Designing a minibinder against an HPt domain-containing protein

The target is an HPt domain-containing protein from unclassified Oleiphilus.

Target sequence: MIDIDALSARLGNNATIVEKILGIFTTQYDSGAPVFESAITSGNTEEIYHLAHSLKGALANMCADEDAAAAAELESAARSGEIPEAHLVSEMEARIRAINEQIHTHLG

Starting binder: SSEEEEEELEELEKFIEALKEGKASKEEILEFLDKLEEAVKDLGKFYLEILRALKEVLREAPDEALPIIAPQIAYFLEMVRDFIRN

The predicted pose of the binder on its target:
């Protein structure tokens, strides 16, 4: 989950910037389809790596450190040329949905 | 290349320090962010869109807001630095 208080404090309690960052995340990661589904179906571990790497960075930037660690686990497997285990992918997708829900609740 | 990455990281560190010390003008910050945009494109769309949002906030803000905005930009640049290193 995003630590919105920590994120806000780092951004000088500027609600406008915080809300822009949150909106940018949902625009990119709340598309209606699971983030990793296409890359996993195609067996494209390089694409899985890039998706996980980008997601890890986005989550860290929003102070969602536990969720960023989950993305790093997928990133590590994909970097080794492996398709991540299905339960790790399912957990990551559930985390993304929970974060998108958190953002939508925050933005009203 | 790793030499280009090291040079980019060194320049980034120097600019982060300038932001924290209040030594960067609005124009200097916008110029640095313009230069950084090419490198940030390689990090992914999320970082690029945040960078563009920060540039717009800075352009629209009164000059008196710079002491508040500059640390916010420094925080973002630290996240970029840490991401490039990892």
């Amino acid at each position: 989950m995003i630590d919105i208080d920590a994120l806000s404090a780092r951004l000088g309690n500027n609600a406008t910037i915080v809300e822009k960052i949150l909106g940018i995340f949902t625009t990119q990661y709340d598309s209606g389809a699971p983030v990793f589904e296409s890359a996993i179906t195609s067996g494209n571990t390089e694409e899985i790596y890039h998706l996980a790497h980008s997601l890890k960075g986005a989550l860290a930037n929003m102070c969602a450190d536990e969720d960023a660690a989950a993305a790093a686990e997928l990133e590590s497997a994909a970097r080794s040329g492996e398709i991540p285990e299905a339960h790790l992918v399912s957990e990551m997708e559930a985390r993304i949905r929970a974060i998108n829900e958190q953002i939508h609740t925050h933005l009203g | 290349s790793s030499e280009e990455e090291e040079e980019e990281l060194e320049e980034l560190e120097k600019f982060i320090e300038a932001l924290k010390e209040g030594k960067a003008s609005k124009e200097e910050i916008l110029e640095f962010l313009d230069k950084l945009e090419e490198a940030v494109k390689d990090l992914g769309k999320f970082y690029l869109e945040i960078l563009r949002a920060l540039k717009e906030v800075l352009r629209e803000a009164p000059d008196e807001a710079l002491p508040i905005i500059a640390p916010q930009i420094a925080y973002f640049l630290e996240m970029v630095r840490d991401f490039i290193r990892n």

All structures and binding outcomes described here are computed predictions, not measurements.

1. What happens with K45T + Y47T + E49V, all in the binder's third helix? K45 rests against the target's Q28, Y47 covers its G57 and hydrogen-bonds to that backbone, and E49 meets its I24. Predicted affinity is far lower, and the starting design remains the incumbent. No reliable bound arrangement emerges. Three shorter, β-branched side chains may strain the helix and strip its binding face, but their effects cannot be separated.

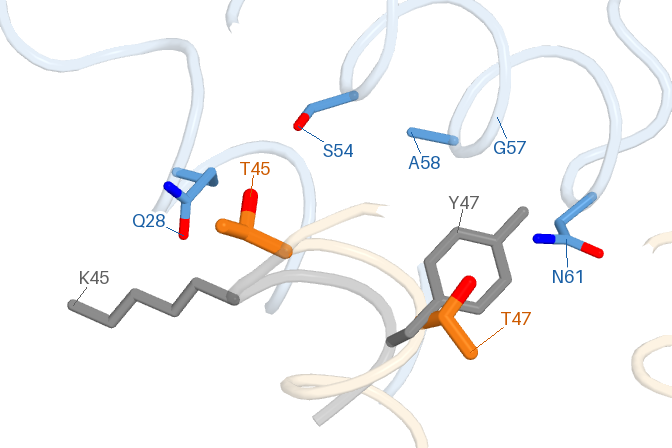
K45T and Y47T near the target's Q28, G57 and N61, with old side chains gray, new ones orange and target residues blue. In every panel, a dashed line is a polar contact in that particular model; the description keeps to bonds found in a majority of the models.

2. How does F46I + Y47Q + F76T fare? The binder's F46 nestles among the target's I24, F25, A58, N61 and M62, its backbone hydrogen-bonded to Q28. Y47 covers target G57, while F76, in the fourth helix, only grazes target N61. The modelled interaction gets weaker, and the placement becomes uncertain. Removing three rings at once probably costs nonpolar packing.

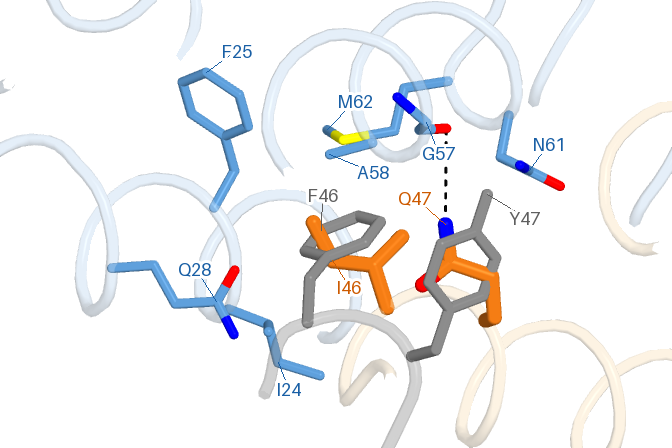
F46I and Y47Q with the target's I24, F25, G57 and M62.

3. Does L43A matter? This leucine in the binder's second helix just brushes the target's S54. Predicted affinity is about the same, so the incumbent stays. Alanine brushes S54 too, and although binder M79 loses touch with target A60, the leucine side chain seems to contribute little.

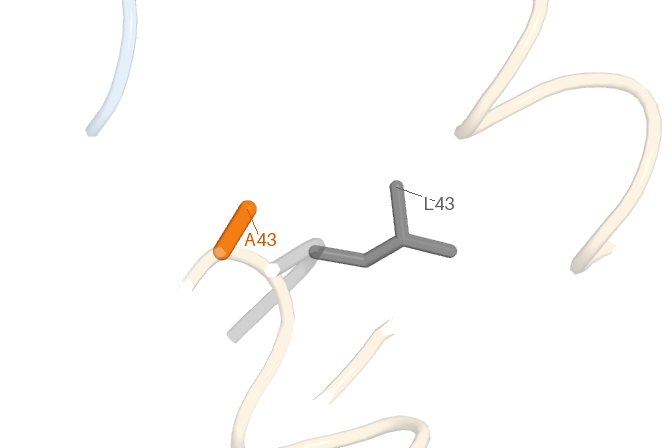
L43A with the two binders superimposed and no target residue close enough to draw.

4. What does one added hydroxyl do in F76Y? The binder's F76 makes only glancing contact with the target's N61. The swap is expected to hurt, and is dropped. The variant has no dependable binding position, so contacts offer no explanation. Perhaps the ring supports the binder's own core, where a polar group would fit poorly.

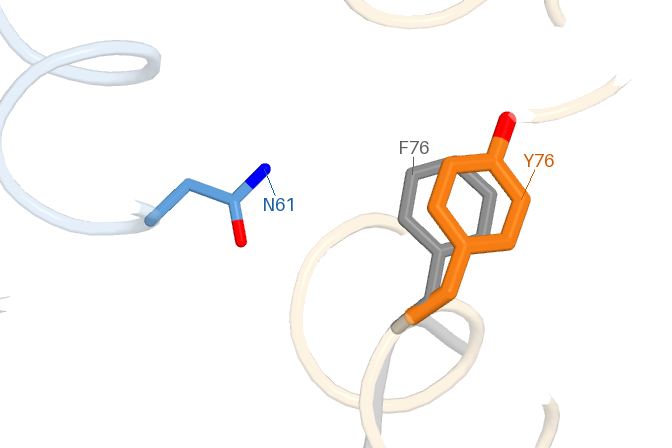
F76Y beside the target's N61.

5. What about E49R + I50L? The binder's E49 and I50 lie against the target's I24 and I21, respectively. The modelled interaction gets much weaker, and neither swap is kept. The binder cannot be placed with confidence. Reversing a charge or moving a side chain's branch point could each upset the fit against these isoleucines.

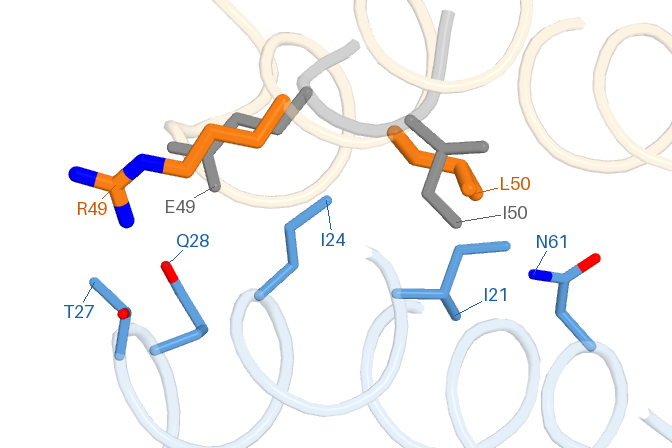
I50L and E49R near the target's I21, I24 and Q28.

6. What follows from Y47I? The binder's tyrosine lies over the target's G57 and hydrogen-bonds to its backbone. Predicted affinity is essentially unchanged, and the starting design holds. Isoleucine only skims target N61. Binder Y75 loses its hydrogen bonds to the target's R10 and N61, while binder M79 shifts from target A60 to R10. The bond to G57 appears dispensable.

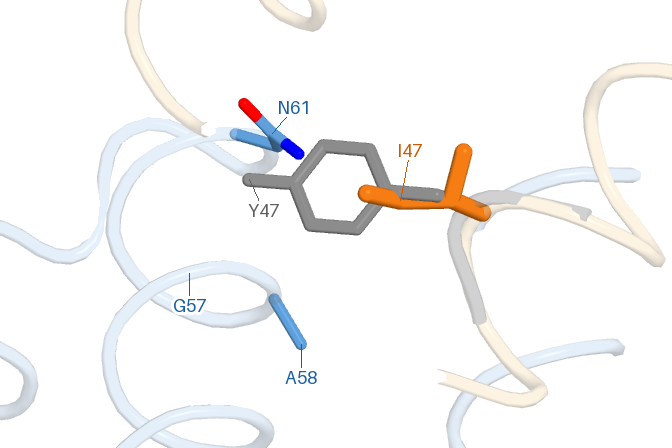
Y47I with the target's G57, A58 and N61.

7. And Y47F, at the same position over the target's G57? Predicted affinity is higher, and this design becomes the incumbent. F47 covers G57 and also reaches target N61, although binder Y75 again loses those hydrogen bonds and M79 leaves target A60. Glycine has no side chain, so it exposes a flat stretch of helix. Phenylalanine probably covers it better than isoleucine, without tyrosine's cost of taking a hydroxyl out of water.

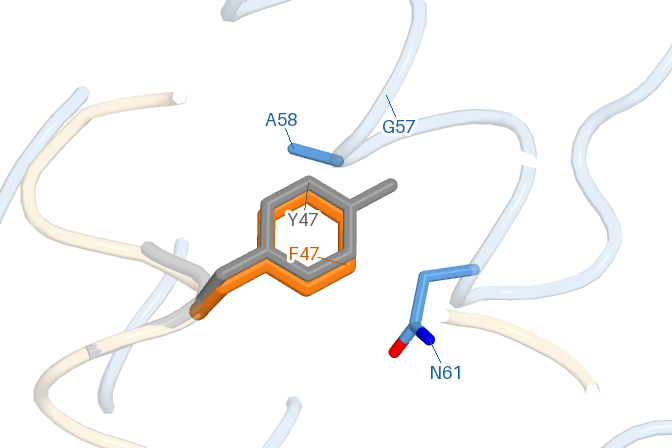
Y47F with the target's G57, A58 and N61.

8. How does F46Y compare? The binder's F46 now sits in a pocket lined by the target's I21, I24, F25, A58, N61 and M62. Predicted affinity is much lower, so F46 stays. No trustworthy complex is found for the variant. The largely greasy pocket likely offers a hydroxyl neither room nor a good partner.

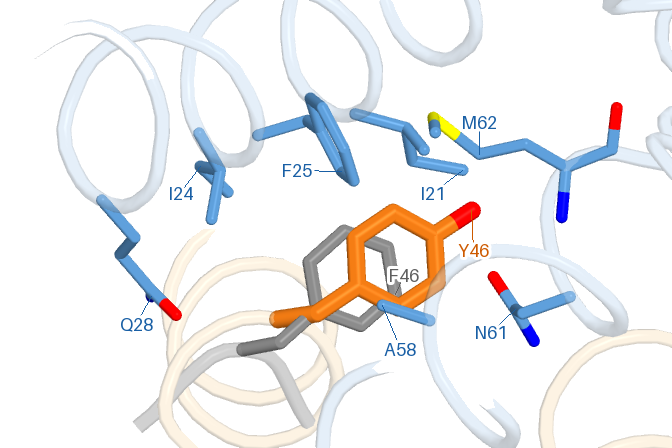
F46Y superimposed on the earlier complex, among the target's I21, I24, F25 and M62.

9. What is the effect of I50T? The binder's I50 bridges the target's I21 and I24. The modelled interaction gets weaker, leaving the incumbent in place. Threonine keeps I21 but loses I24, and binder F47 slips off target N61. Threonine branches like isoleucine but is smaller and polar, which probably suits this hydrophobic patch less well.

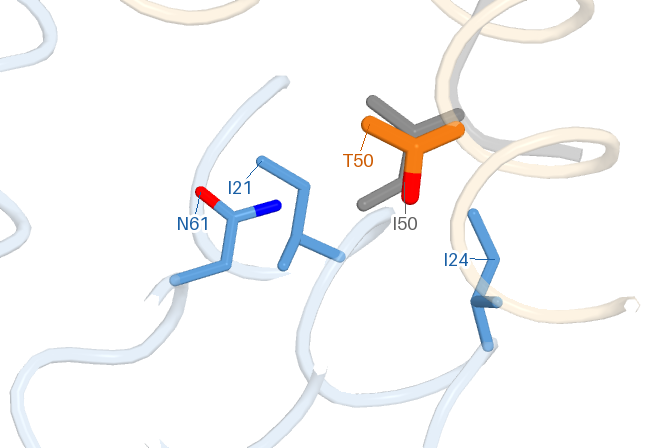
I50T with the target's I21, I24 and N61.

10. What comes of L43W + A53L? The binder's L43 hydrogen-bonds through its backbone to the target's S54, and A53, in the third helix, scarcely reaches target K20. Predicted affinity hardly moves, and the pair is set aside. W43 keeps the backbone bond, and L53 meets the target's K20 and I24. However, binder F47, I50 and L54 lose target N61, I24 and I17, respectively, so gains and losses may cancel.

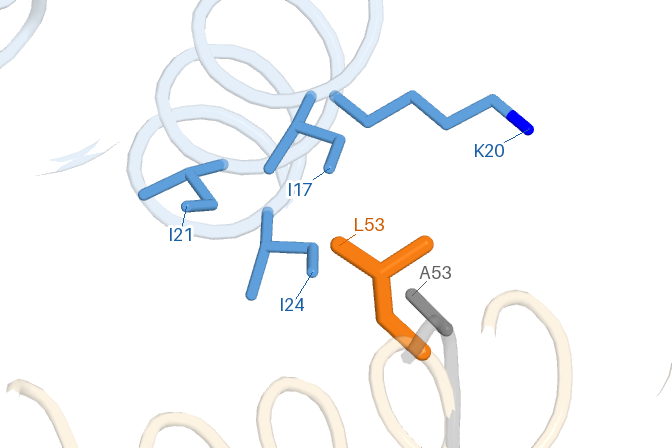
A53L with the target's I17, K20, I21 and I24.

11. Where does A53F + F83H lead? The binder's A53 only grazes the target's K20, while F83, late in the fourth helix, leans on the target's H53 and G57. The modelled interaction gets much stronger, making this the incumbent. F53 lies against target I17 and K20, while H83 keeps the old contacts and adds a hydrogen bond to target H53. Binder Y75 regains its bond to the backbone of target N61, though the same losses appear as in trial 10. Both the new nonpolar cover and the polar pairing could contribute.

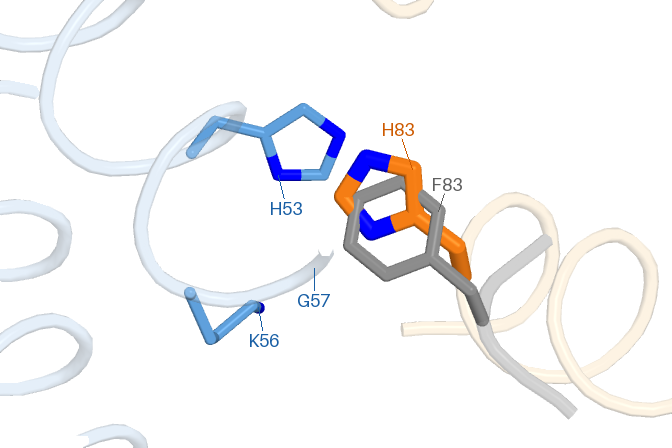
F83H with the target's H53, K56 and G57.

12. What should we make of F46W + H83A? The binder's F46 fills the pocket around the target's F25, and H83 hydrogen-bonds to target H53. Together they are expected to hurt badly, and are discarded. W46 stays in the pocket and even bonds to the backbone of target I21, but A83 loses target H53 and G57. Contacts around the target's R10 and L11 also rearrange. An oversized ring, the missing histidine or both could be responsible.

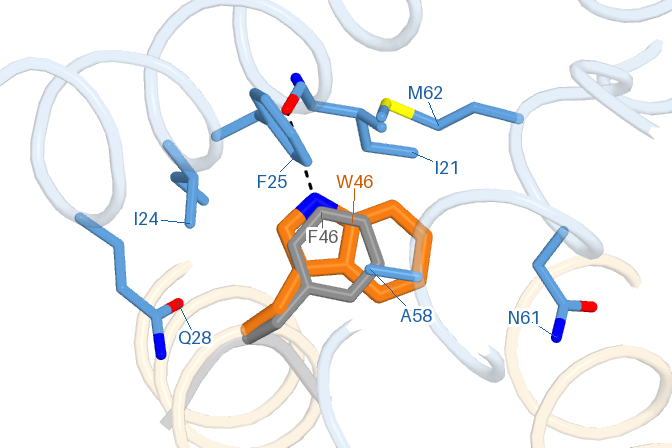
F46W among the target's I21, I24, F25 and M62.

13. How does the design respond to F53Y + Q72A? The binder's F53 touches the target's I17 and K20. Q72, in the fourth helix, touches target L11 and I17 and hydrogen-bonds to the L11 backbone. Predicted affinity is higher, and both swaps join the incumbent. The same target residues are contacted, the hydrogen bond goes, and binder Y75 settles against target N61. Alanine favors helices and may allow a closer approach, but either swap could account for the gain.

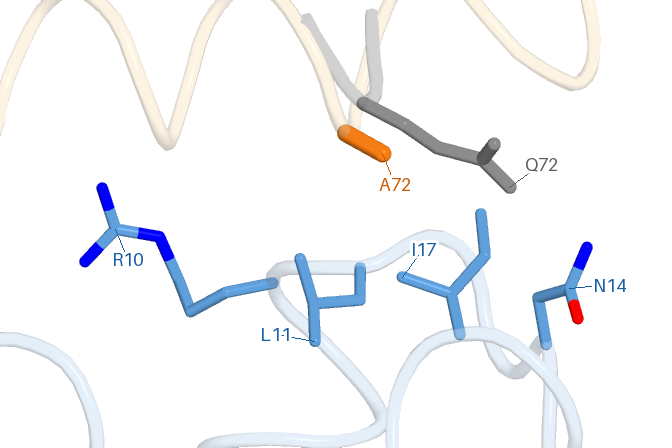
Q72A with the target's R10, L11, N14 and I17.

14. What happens under Y53A + A72Q + H83A? The binder's Y53 meets the target's I17 and K20, A72 its L11 and I17, and H83 its H53 and G57. Predicted affinity is far lower, and the incumbent stands. Q72 recovers its hydrogen bond, but both it and A53 lose target I17, which binder L54 picks up. A83 hardly reaches target H53, and binder Y75 no longer leans on target N61. Losing rings at both ends of the interface is a plausible cause.

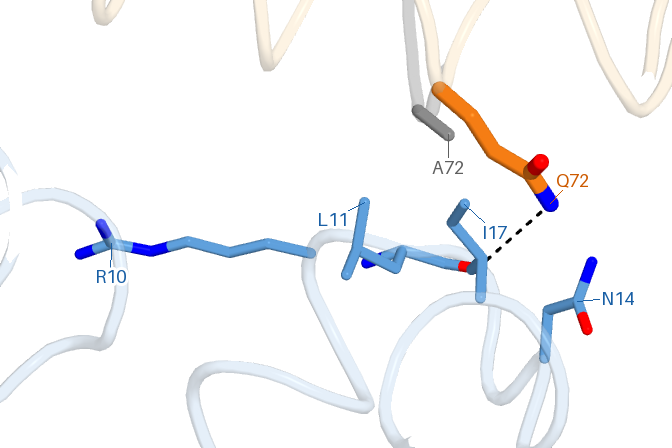
A72Q with the target's R10, L11, N14 and I17.

15. What does F46Y + E49Y + M79H bring? The binder's F46 occupies the pocket, E49 adjoins the target's I24, and M79, in the fourth helix, rests on target N61. The modelled interaction gets far weaker, so none is adopted. The binder docks differently, with Y46 merely brushing target T27 and neither Y49 nor H79 holding a lasting contact. Trial 8 suggests that F46Y could be enough to spoil the fit.

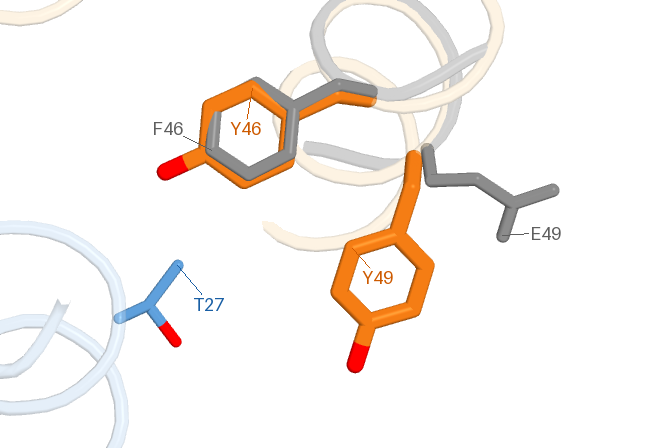
F46Y and E49Y with the two binders superimposed, near the target's T27.

16. What does E49L do alone? The binder's glutamate lies against the target's I24. It is expected to hurt, and E49 is retained. Leucine still meets I24, and binder I50 and K45 gain contact with target I24 and Q28, respectively, while the backbone bond from binder F46 to Q28 disappears. These contacts do not clearly explain the result, but a hydrophobic neighbor is evidently no guarantee that a hydrophobic swap will suit.

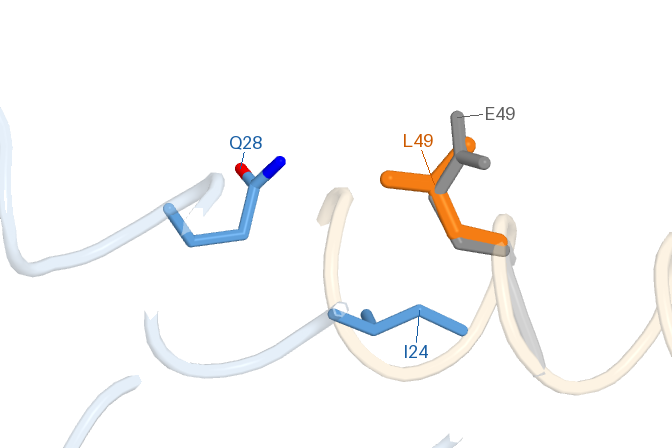
E49L with the target's I24 and Q28.

17. How does K45G + M79S + N86S turn out? The binder's K45 now only skims the target's Q28, and M79 rests on its N61. N86, the binder's last residue, brushes the target's H53, K56, E75 and R79. Predicted affinity is higher, and this becomes the incumbent. S79 hydrogen-bonds to target N61 and S86 to target K56, while G45 stays marginal. Binder F47 regains N61, though F46 loses its bond to target Q28 and A72 loses target L11. Short polar side chains plausibly suit these polar partners, but no swap can be credited alone.

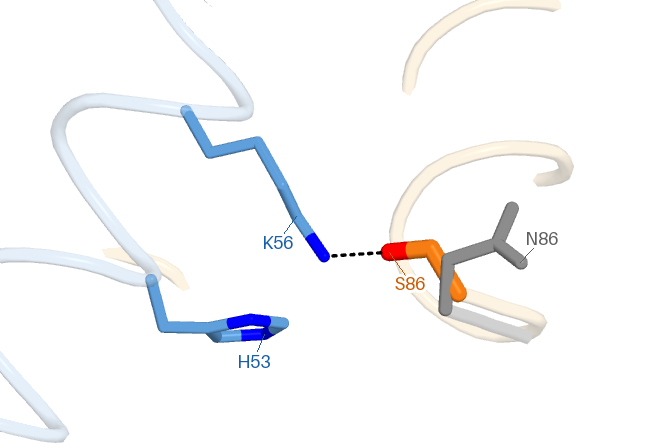
N86S with the target's H53 and K56.

The design from trial 17 is the best overall, with a confidently modelled interface and far higher predicted affinity than the start. It carries K45G + Y47F + A53Y + Q72A + M79S + F83H + N86S.

Final binder: SSEEEEEELEELEKFIEALKEGKASKEEILEFLDKLEEAVKDLGGFFLEILRYLKEVLREAPDEALPIIAPAIAYFLESVRDHIRS

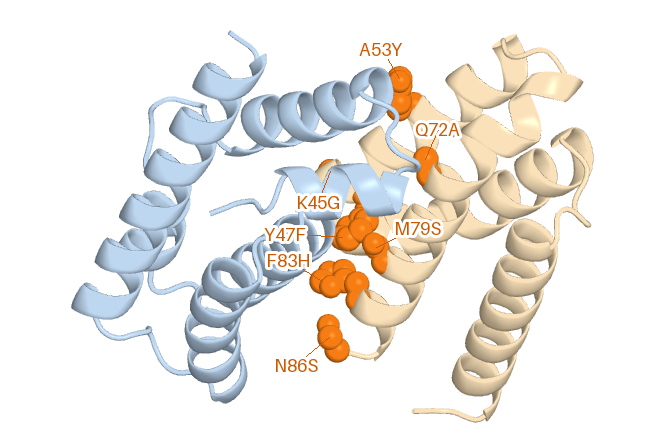
The whole final complex, with the target pale blue, the binder pale orange and side chains that differ from the start as orange spheres.

So what does this target want from a binder? The predictions favor a nonpolar center: phenylalanine at binder position 46 in the pocket around the target's F25 and M62, phenylalanine at 47 over its G57, and isoleucine at 50 against its I21.

Around that center, they favor an aromatic ring at binder position 53 against the target's I17 and K20, a small residue at 72, and a polar edge: histidine at 83 for the target's H53, and serines at 79 and 86 for its N61 and K56. These choices arrived in groups, so each is individually less certain. Binder Y75, never varied, contacts the target's R10, L11 and N61, while position 43 seems tolerant because it binds through its backbone.

The predictions argue against tyrosine at binder positions 46 and 76, threonine at 50 and leucine in place of E49. With less certainty, they also disfavor other replacements at 46 and 49, and alanine at 83.